A tryptophan on a helix, its broad aromatic face within a binder's reach, is the most distinctive feature of this site. It belongs to the MEKHLA domain-containing protein from Betaproteobacteria; the chain shown may be one domain of it.

The target sequence: MQLPAAEFLLRQSALICSSYAHWTGRQLLQGEMGDIVHRLFEADFAVLSHDTRPEPVFNYANRAAMRLFGMNWDEITRLPSRHSAEPMLQEERAGFLERVAAYGYVDDYSGVRIARDGSKFMIVNATVWNLVDGDGMYYGQAALIPQWRRL

The binder is a nanobody, numbered sequentially along the chain shown rather than by an antibody scheme. The starting sequence: QVQLQESGGGLVMTGGSLRLSCAVSGRTDSVKTVAWFRQAPGKEREFVSGMNLKSGDTYSADSVKDRFTISRDKTKNTVYLQMNSLKPEDTAVYYCAAARVSYDLRRLSSDLMAYWGQGTQVTVSS

This is the structural model for those sequences.
Amino acid sequence: MQLPAAEFLLRQSALICSSYAHWTGRQLLQGEMGDIVHRLFEADFAVLSHDTRPEPVFNYANRAAMRLFGMNWDEITRLPSRHSAEPMLQEERAGFLERVAAYGYVDDYSGVRIARDGSKFMIVNATVWNLVDGDGMYYGQAALIPQWRRL
Amino acid sequence: QVQLQESGGGLVMTGGSLRLSCAVSGRTDSVKTVAWFRQAPGKEREFVSGMNLKSGDTYSADSVKDRFTISRDKTKNTVYLQMNSLKPEDTAVYYCAAARVSYDLRRLSSDLMAYWGQGTQVTVSS
């Protein structure tokens, strides 16, 4: 398994940050946008993204996210995103999908996630948003996890 | 803030043709994908045909791909569904829908649509 190319990290980091601003009107990284690869990777909050496959697989996680899930890069980028979470009830999932379609993102999301060792934690006040380029092309979704509690 | 208005539905004999129109108004710059879905009585809503407005790429479901064609009039913000060689199984309410994202059209589903028209009935008789 190869480590990600520097080109991918730059593109993915930029996509995560620009899409966040596009949908939410807020900045994920405060201040100047220089060296966004390093700044996103070393941010105090956890960030992940997944790809566009029918069963999406994570393709990015910053240091905080890797620590939170107890996984290294190779492990987390082989993980289907549904395996990191307890399933939603059908009605909750439908409501979540409707809001993301209508607004491009969802705020104040909470849910149970599963770390590598099987331990569970509750993410609190999370944001999920669609990743889009300047033409509106879909590249998957990202999540911001600013708070969590071990269960 | 985006409105979709379908027209062109009606009663047609087997083998006939109809052209559905979907007029897109409001914040049209936010619309990246337009698609047609249909729902027959007692069935789930299903994808028929879709278009990414920037690229012009189109995709139609296998059941209709040789008979239905999606197109648009760039000057009128209107998307069309030309339906030829109609069959009784094409009888359904046809919905125009729009998304704020350019998705892979082969995986387009109703859950991805932000806006929906009211639907127009197409009835194909023997």
């Amino acid at each position: 398994m190869q480590l990600p190319a520097a080109e991918f990290l730059l593109r993915q980091s930029a996509l995560i940050c620009s899409s966040y601003a596009h949908w939410t009107g807020r900045q994920l990284l405060q201040g100047e946008m220089g060296d966004i690869v390093h700044r996103l990777f070393e941010a105090d909050f956890a960030v992940l993204s997944h790809d566009t496959r029918p069963e999406p697989v994570f393709n990015y996680a910053n240091r905080a996210a890797m620590r939170l899930f107890g996984m290294n890069w190779d492990e987390i980028t082989r993980l289907p995103s549904r395996h990191s979470a307890e399933p939603m009830l059908q009605e909750e999932r439908a409501g979540f999908l409707e809001r993301v379609a209508a607004y491009g993102y969802v705020d104040d999301y909470s849910g149970v996630r599963i770390a590598r060792d099987g331990s569970k934690f509750m993410i609190v006040n999370a944001t999920v948003w669609n990743l889009v380029d300047g033409d509106g092309m879909y590249y998957g979704q990202a999540a911001l996890i600013p708070q969590w509690r071990r269960l | 803030q985006v409105q979709l208005q379908e027209s062109g539905g009606g009663l047609v004999m087997t083998g006939g043709s109809l052209r559905l129109s979907c007029a897109v108004s409001g914040r049209t710059d936010s619309v990246k994908t337009v698609a047609w879905f249909r729902q027959a009585p007692g069935k789930e809503r299903e994808f028929v045909s879709g278009m990414n407005l920037k690229s012009g790429d189109t995709y139609s479901a296998d059941s209709v791909k040789d008979r239905f064609t999606i197109s648009r009039d760039k000057t009128k913000n209107t998307v069309y569904l030309q339906m030829n060689s109609l069959k009784p199984e094409d009888t359904a309410v046809y919905y125009c829908a729009a998304a704020r994202v350019s998705y892979d059209l082969r995986r387009l589903s109703s859950d991805l649509m932000a806006y929906w028209g009211q639907g127009t009935q197409v009835t194909v008789s023997s």

The tryptophan is W23. Around it lie helix residues L97, A101, A102 and Y103, strand residues N130 and V132, and two loops, one with T52 and P54, the other running from D135 to Y138. Structures and outcomes alike are computed, not measured: each judgement of binding rests on a modelled complex and the score of its interface.

In the starting model, the binder's CDR3 does most of the work. R100 lies against W23 and its side chain hydrogen-bonds to the backbone of the target's A102. V101 touches W23, V132 and Y138; Y103 meets Y138; R107 reaches T52 and P54. From CDR2, K54 forms a salt bridge with D135. Each step below is compared with the incumbent, the best design so far.

Step 1 makes the edit D111→E, late in CDR3, where the aspartate rests against the target's L97. Predicted binding to the target under D111→E is preserved, so the incumbent stays. The glutamate also rests against L97. The likely reason is that the acidic group is kept and only the side chain's length changes.

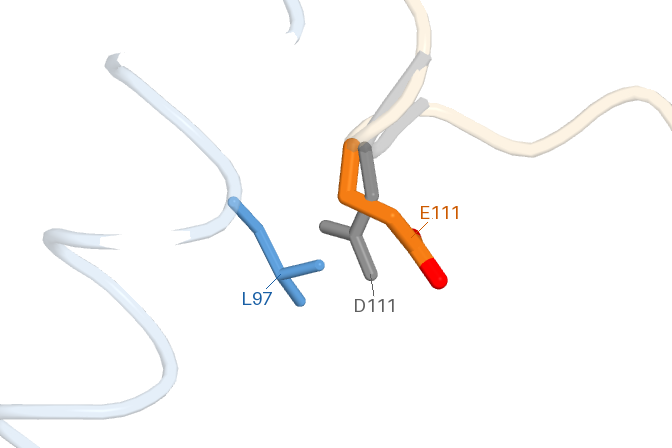
The edit D111→E beside the target's L97, with the old side chain in gray, the new one in orange and the target in blue. Dashes in these pictures mark polar contacts in a single prediction; the discussion ignores those that don't recur across predictions.

Step 2 turns to the middle of CDR3 with S102→A. The serine's backbone, not its side chain, hydrogen-bonds with the target's G136 and Y138. Computed against the incumbent, S102→A is positive for binding, and it is carried forward. The backbone hydrogen bonds remain. Alanine removes a hydroxyl that made no listed contact, and sparing the cost of burying it may explain the gain.

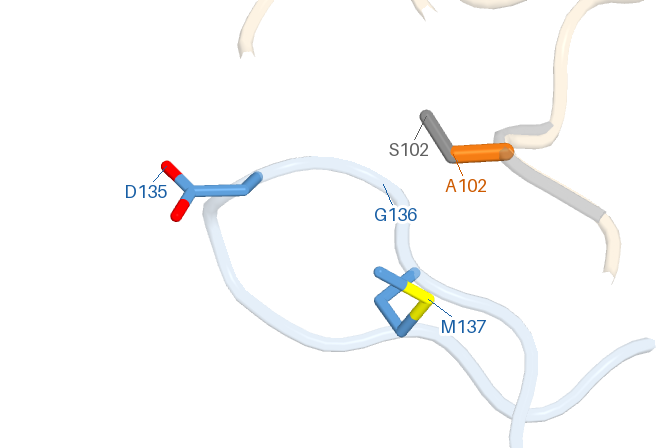
The edit S102→A near the target's D135, G136 and M137.

Step 3 combines K32→N, R100→L and D111→H. In the incumbent, K32 (CDR1) lies on G136, R100 holds W23 and the backbone of the target's A102, and D111 touches L97. Predicted binding after the three edits is reduced, tentatively, and the incumbent stays. N32 hydrogen-bonds to the backbone of D135, and L100 touches W23 and the target's A102 and Y103, but H111 has no steady contact. Elsewhere, K54 loses its salt bridge and R107 its contact with P54, while the binder's Y115 gains a hydrogen bond to the backbone of the target's A102. Leucine cannot replace arginine's side-chain hydrogen bond, a plausible part of the loss, though the edits are not separated.

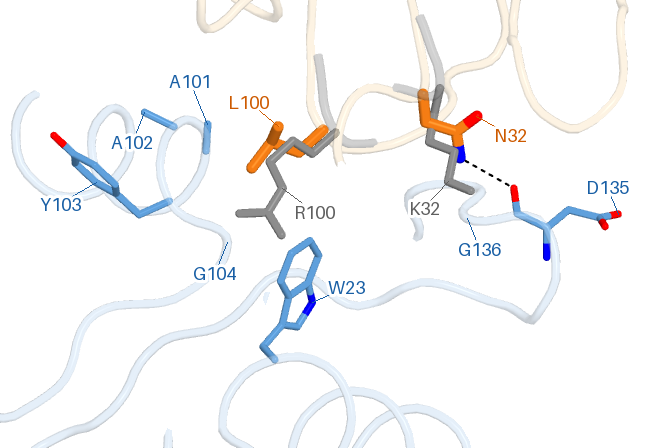
The edits R100→L and K32→N near the target's W23, A101, A102, Y103, G104, D135 and G136.

Step 4 pairs Y103→K with R107→K. Y103 sits against the target's Y138, and R107 against P54. Together the edits weaken predicted binding by a large margin, and neither is kept. The model no longer places the binder reliably, so new contacts cannot be read. Lysine lacks the aromatic ring that tyrosine offers Y138, which may contribute; the share of R107→K is unknown.

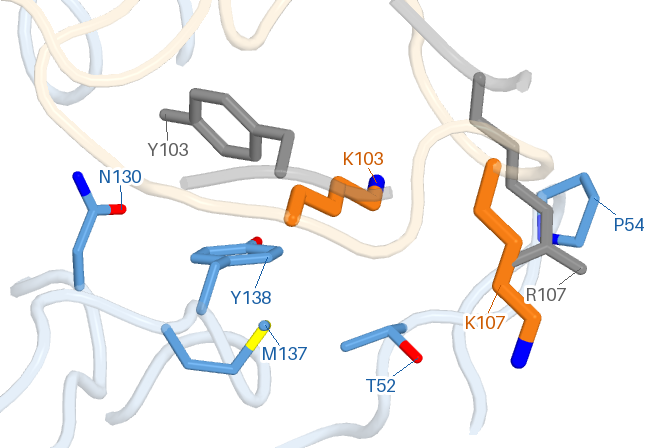
The edits Y103→K and R107→K near the target's T52, P54, N130, M137 and Y138.

Step 5 pairs R100→Y with L112→F. R100 has its contacts with W23 and the backbone of the target's A102; L112 only grazes the target's A101. The verdict is strongly destabilizing for predicted binding, and the incumbent stands. Here too the modelled interface is too uncertain to interpret. Tyrosine brings a ring to W23 but not arginine's positive charge, a possible reason, with L112→F untested alone.

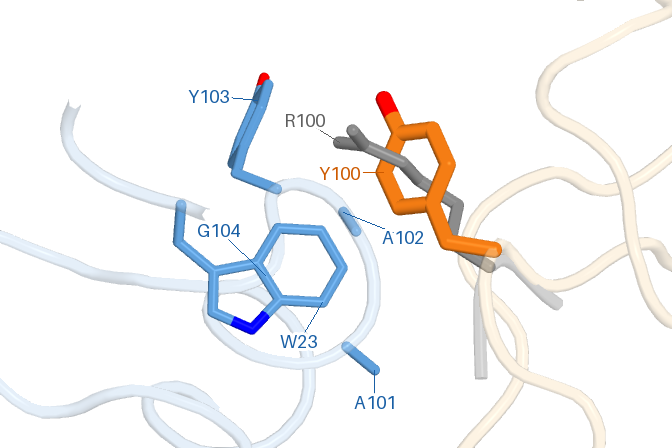
The edit R100→Y near the target's W23, A101, A102, Y103 and G104.

Step 6 is V101→A, trimming a side chain that touches W23, V132 and Y138. Predicted binding to the target under V101→A is preserved, and the incumbent is unchanged. A101 makes only light contact with V132, G136 and Y138. Meanwhile the binder's A102 settles on M137 and Y103 hydrogen-bonds to N130; these gains may offset the lost nonpolar contact.

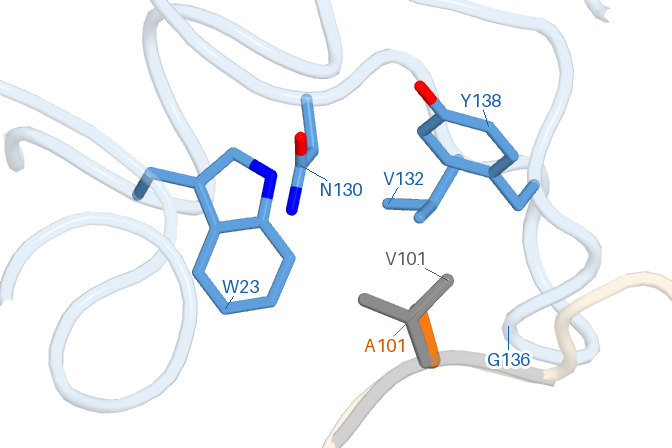
The edit V101→A near the target's W23, N130, V132, G136 and Y138.

Step 7 returns to the residue facing W23, with R100→H alone. The arginine also hydrogen-bonds to the backbone of the target's A102. Computed against the incumbent, R100→H is negative for binding and is dropped. H100 still lies against W23, but the hydrogen bond is gone, and its loss is the likely reason.

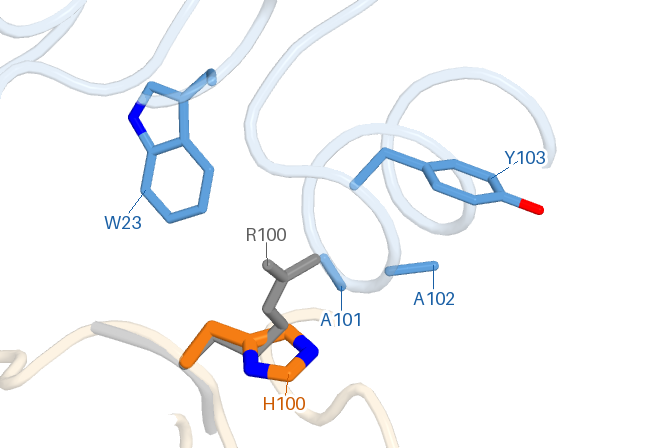
The edit R100→H near the target's W23, A101, A102 and Y103.

Step 8 tries R100→T at the same place, against the same two arginine contacts. Predicted binding after R100→T is reduced, tentatively, and the edit is not kept. T100 merely grazes W23 and the target's A101. The shorter side chain probably covers too little of the tryptophan.

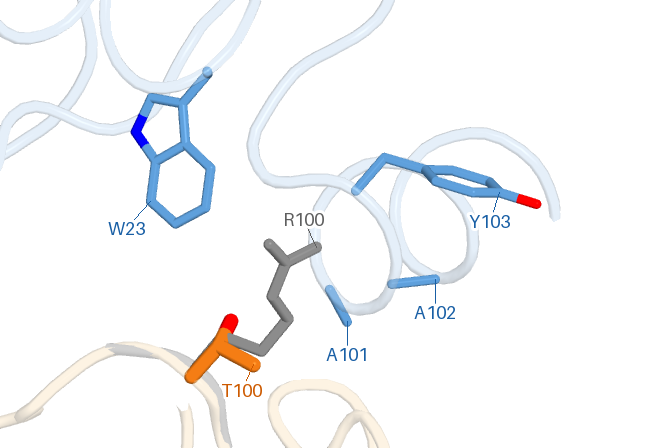
The edit R100→T near the target's W23, A101, A102 and Y103.

Step 9 joins K54→R to R100→G. K54 pairs with D135, and R100 with W23 and the backbone of the target's A102. The two edits weaken predicted binding greatly, and the incumbent remains. No dependable interface emerges. Glycine has no side chain with which to cover W23, a likely handicap; since R54 keeps the positive charge, its own effect is unclear.

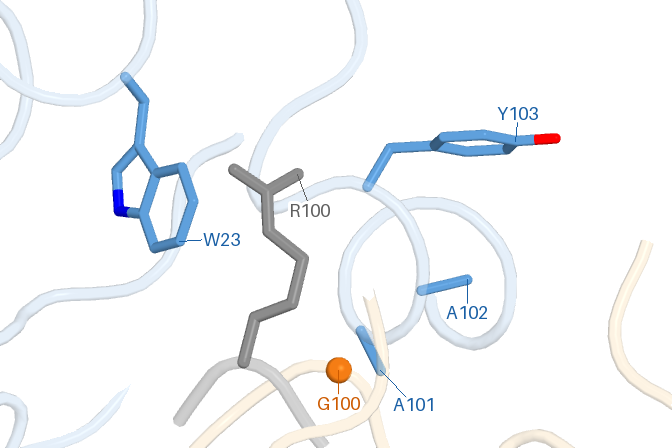
The edit R100→G near the target's W23, A101, A102 and Y103.

Step 10 makes N52→E in CDR2, where the asparagine lightly touches M137. The verdict is strongly destabilizing for predicted binding, and N52 stays. E52 has no steady contact and K32 leaves G136, although the binder's A102 now meets M137. A negative charge suits nonpolar M137 poorly, and D135 lies close by in the same loop; either could explain the fall.

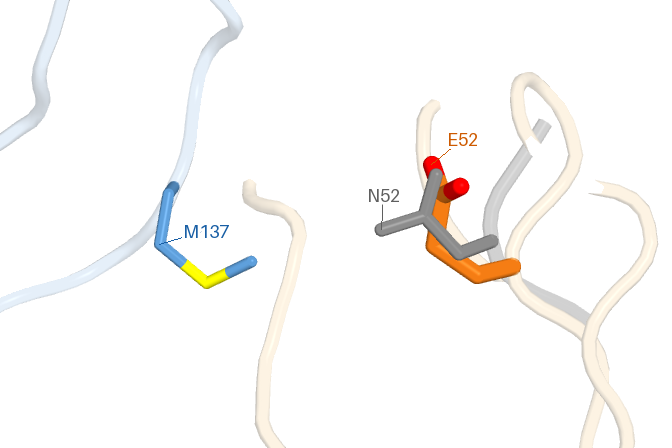
The edit N52→E near the target's M137.

Step 11 combines N52→H, V101→A and D111→E. N52 grazes M137, V101 touches W23, V132 and Y138, and D111 rests on L97. Predicted binding to the target under the three edits is improved, and all three are carried forward. H52 still only grazes M137, A101 makes light contacts, and E111 keeps L97. The binder's A102 gains M137, Y103 gains a hydrogen bond to N130, and R107 one to the backbone of T52. V101→A and D111→E were each flat alone, but N52→H has no trial of its own, so the gain may belong to it or to the combination.

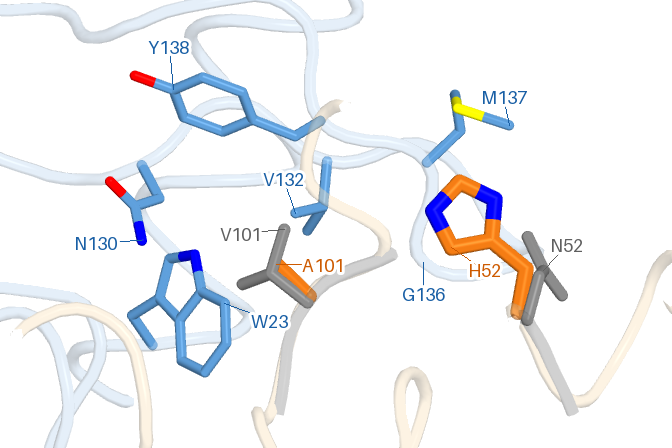
The edits V101→A and N52→H near the target's W23, N130, V132, G136, M137 and Y138.

Step 12 changes three neighbours: A101→Q, A102→L and Y103→N. The binder's A101 grazes V132, G136 and Y138; its A102 makes backbone hydrogen bonds with G136 and Y138 and touches M137; Y103 meets Y138 and hydrogen-bonds to N130. Computed against the incumbent, the set is strongly negative for binding and is discarded. The binder's placement becomes unreliable. Leucine's extra bulk at 102, so close to the target loop, may be one cause, but nothing isolates it.

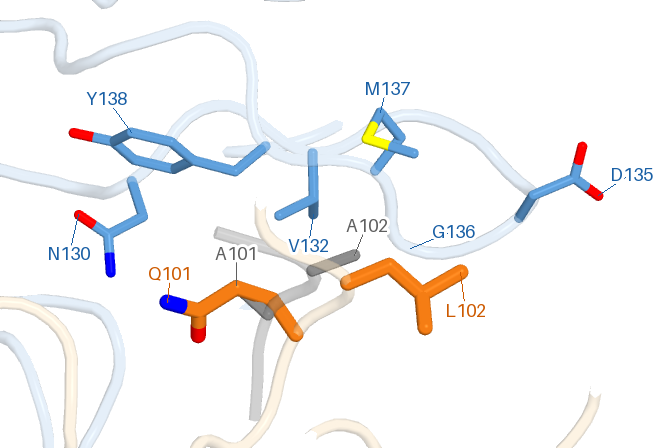
The edits A102→L and A101→Q near the target's N130, V132, D135, G136, M137 and Y138.

Step 13 combines K54→E, Y103→V and E111→L. K54 pairs with D135, Y103 contacts Y138 and N130, and E111 lies on L97. Predicted binding after these edits is greatly reduced, and the incumbent holds. The model offers no trustworthy contacts. E54 would set like charge against D135, a probable contributor, though the three effects cannot be told apart.

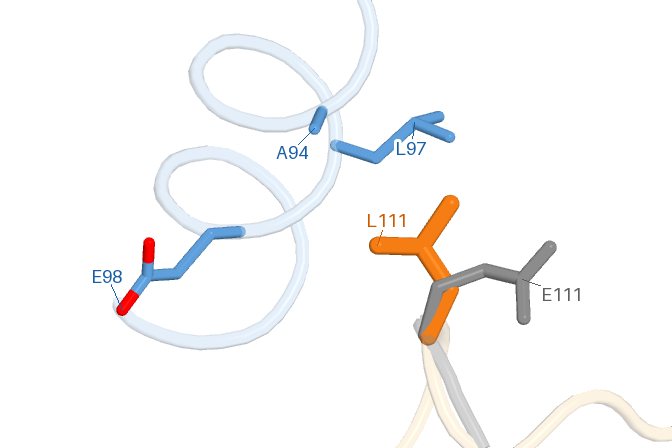
The edit E111→L near the target's A94, L97 and E98, with the variant laid onto the earlier design's pose.

Step 14 pairs A102→F with Y103→I. The binder's A102 holds G136 and Y138 through its backbone and touches M137; Y103 contacts Y138 and N130. The pair weakens predicted binding severely, and neither edit is kept. Again the interface cannot be resolved. Isoleucine has neither tyrosine's ring nor its hydroxyl, which may matter, but phenylalanine's part is not separable.

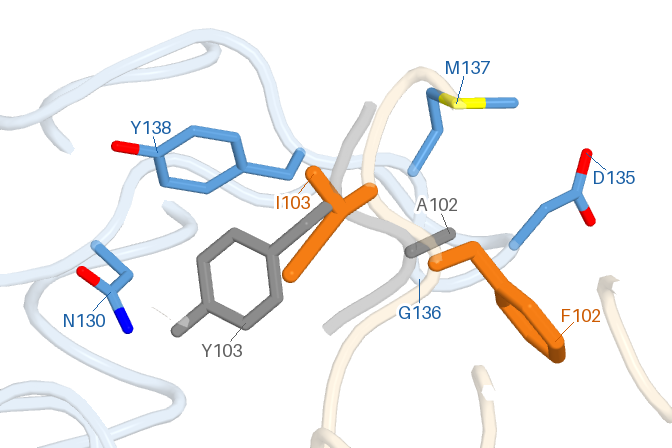
The edits A102→F and Y103→I near the target's N130, D135, G136, M137 and Y138.

Step 15 pairs S30→I in CDR1 with M113→F in CDR3. S30 has no steady contact, and M113 only grazes the target's A101. The verdict is stabilizing for predicted binding, and both edits are carried forward. I30 still touches nothing steadily and F113 still grazes A101. Instead, H52 now rests on M137, and the binder's A114 on the target's A101 and A102. The direct contacts of the edited residues do not explain the gain, nor show which edit matters.

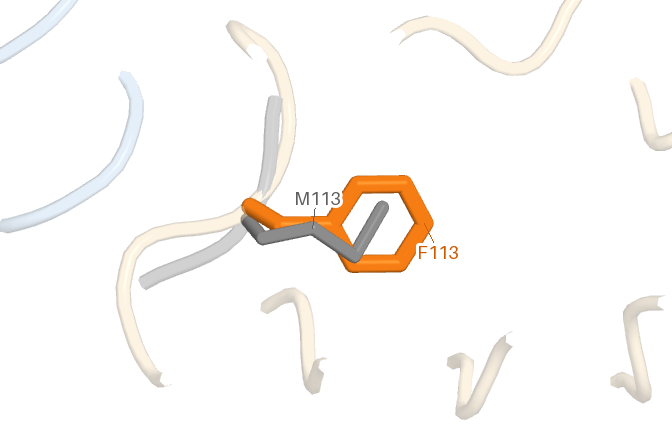
The edit M113→F, with no target residue close enough to be drawn.

Step 16 combines H52→R, S55→D and E111→G. H52 rests on M137, S55 has no steady contact, and E111 lies on L97. Predicted binding to the target under these edits is severely impaired, and the incumbent stays. R52 keeps M137 and D55 touches nothing steadily, but G111 only grazes L97 and the target's A101. K32 loses G136, and Y103 its hydrogen bond to N130. Glycine's missing side chain may account for some of this; the edits are not separated.

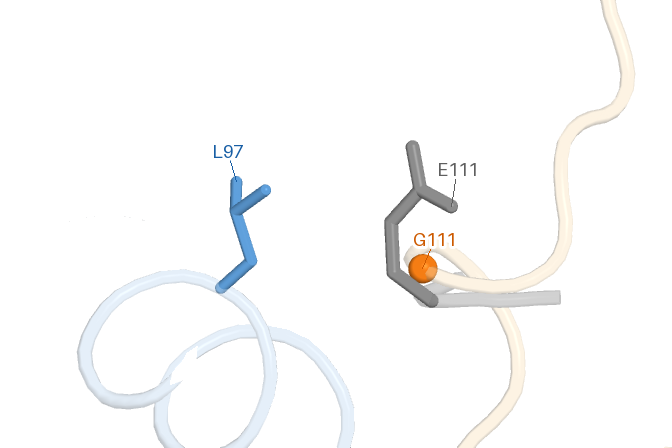
The edit E111→G near the target's L97.

The best design overall is therefore the one from step 15, carrying S30→I, N52→H, V101→A, S102→A, D111→E and M113→F. Its predicted binding is far better than the start's. Its sequence: QVQLQESGGGLVMTGGSLRLSCAVSGRTDIVKTVAWFRQAPGKEREFVSGMHLKSGDTYSADSVKDRFTISRDKTKNTVYLQMNSLKPEDTAVYYCAAARAAYDLRRLSSELFAYWGQGTQVTVSS

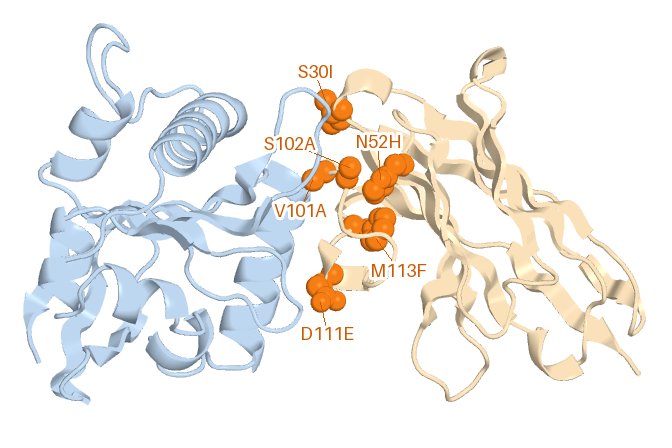
The whole final complex, with the target in pale blue, the binder in pale orange and the side chains that differ from the start as orange spheres.

What this target wants, as far as the predictions go, is first an arginine at 100, able both to cover W23 and to hydrogen-bond to the backbone of the target's A102. Histidine and threonine are each worse alone, and leucine, tyrosine and glycine appear only in combinations that lose. At 102 the predictions favor a small residue whose backbone can meet G136 and Y138: alanine improves on serine, while leucine and phenylalanine occur only in losing sets. Position 101 accepts valine or alanine.

Tyrosine at 103 suits Y138 and N130, and every combination that replaces it fares far worse, though never in isolation. Lysine at 54 matches the charge of D135, and arginine at 107 serves T52 and P54; their replacements, too, are tested only in company. Near M137, position 52 is best kept free of negative charge; histidine is found in the improved designs, but its own effect is unproven. At 111, aspartate and glutamate both serve L97, while histidine, leucine and glycine appear only in losing combinations. The predictions thus favor keeping the arginine, tyrosine and lysine anchors, keeping 102 small, and avoiding acidic side chains beside the D135 loop.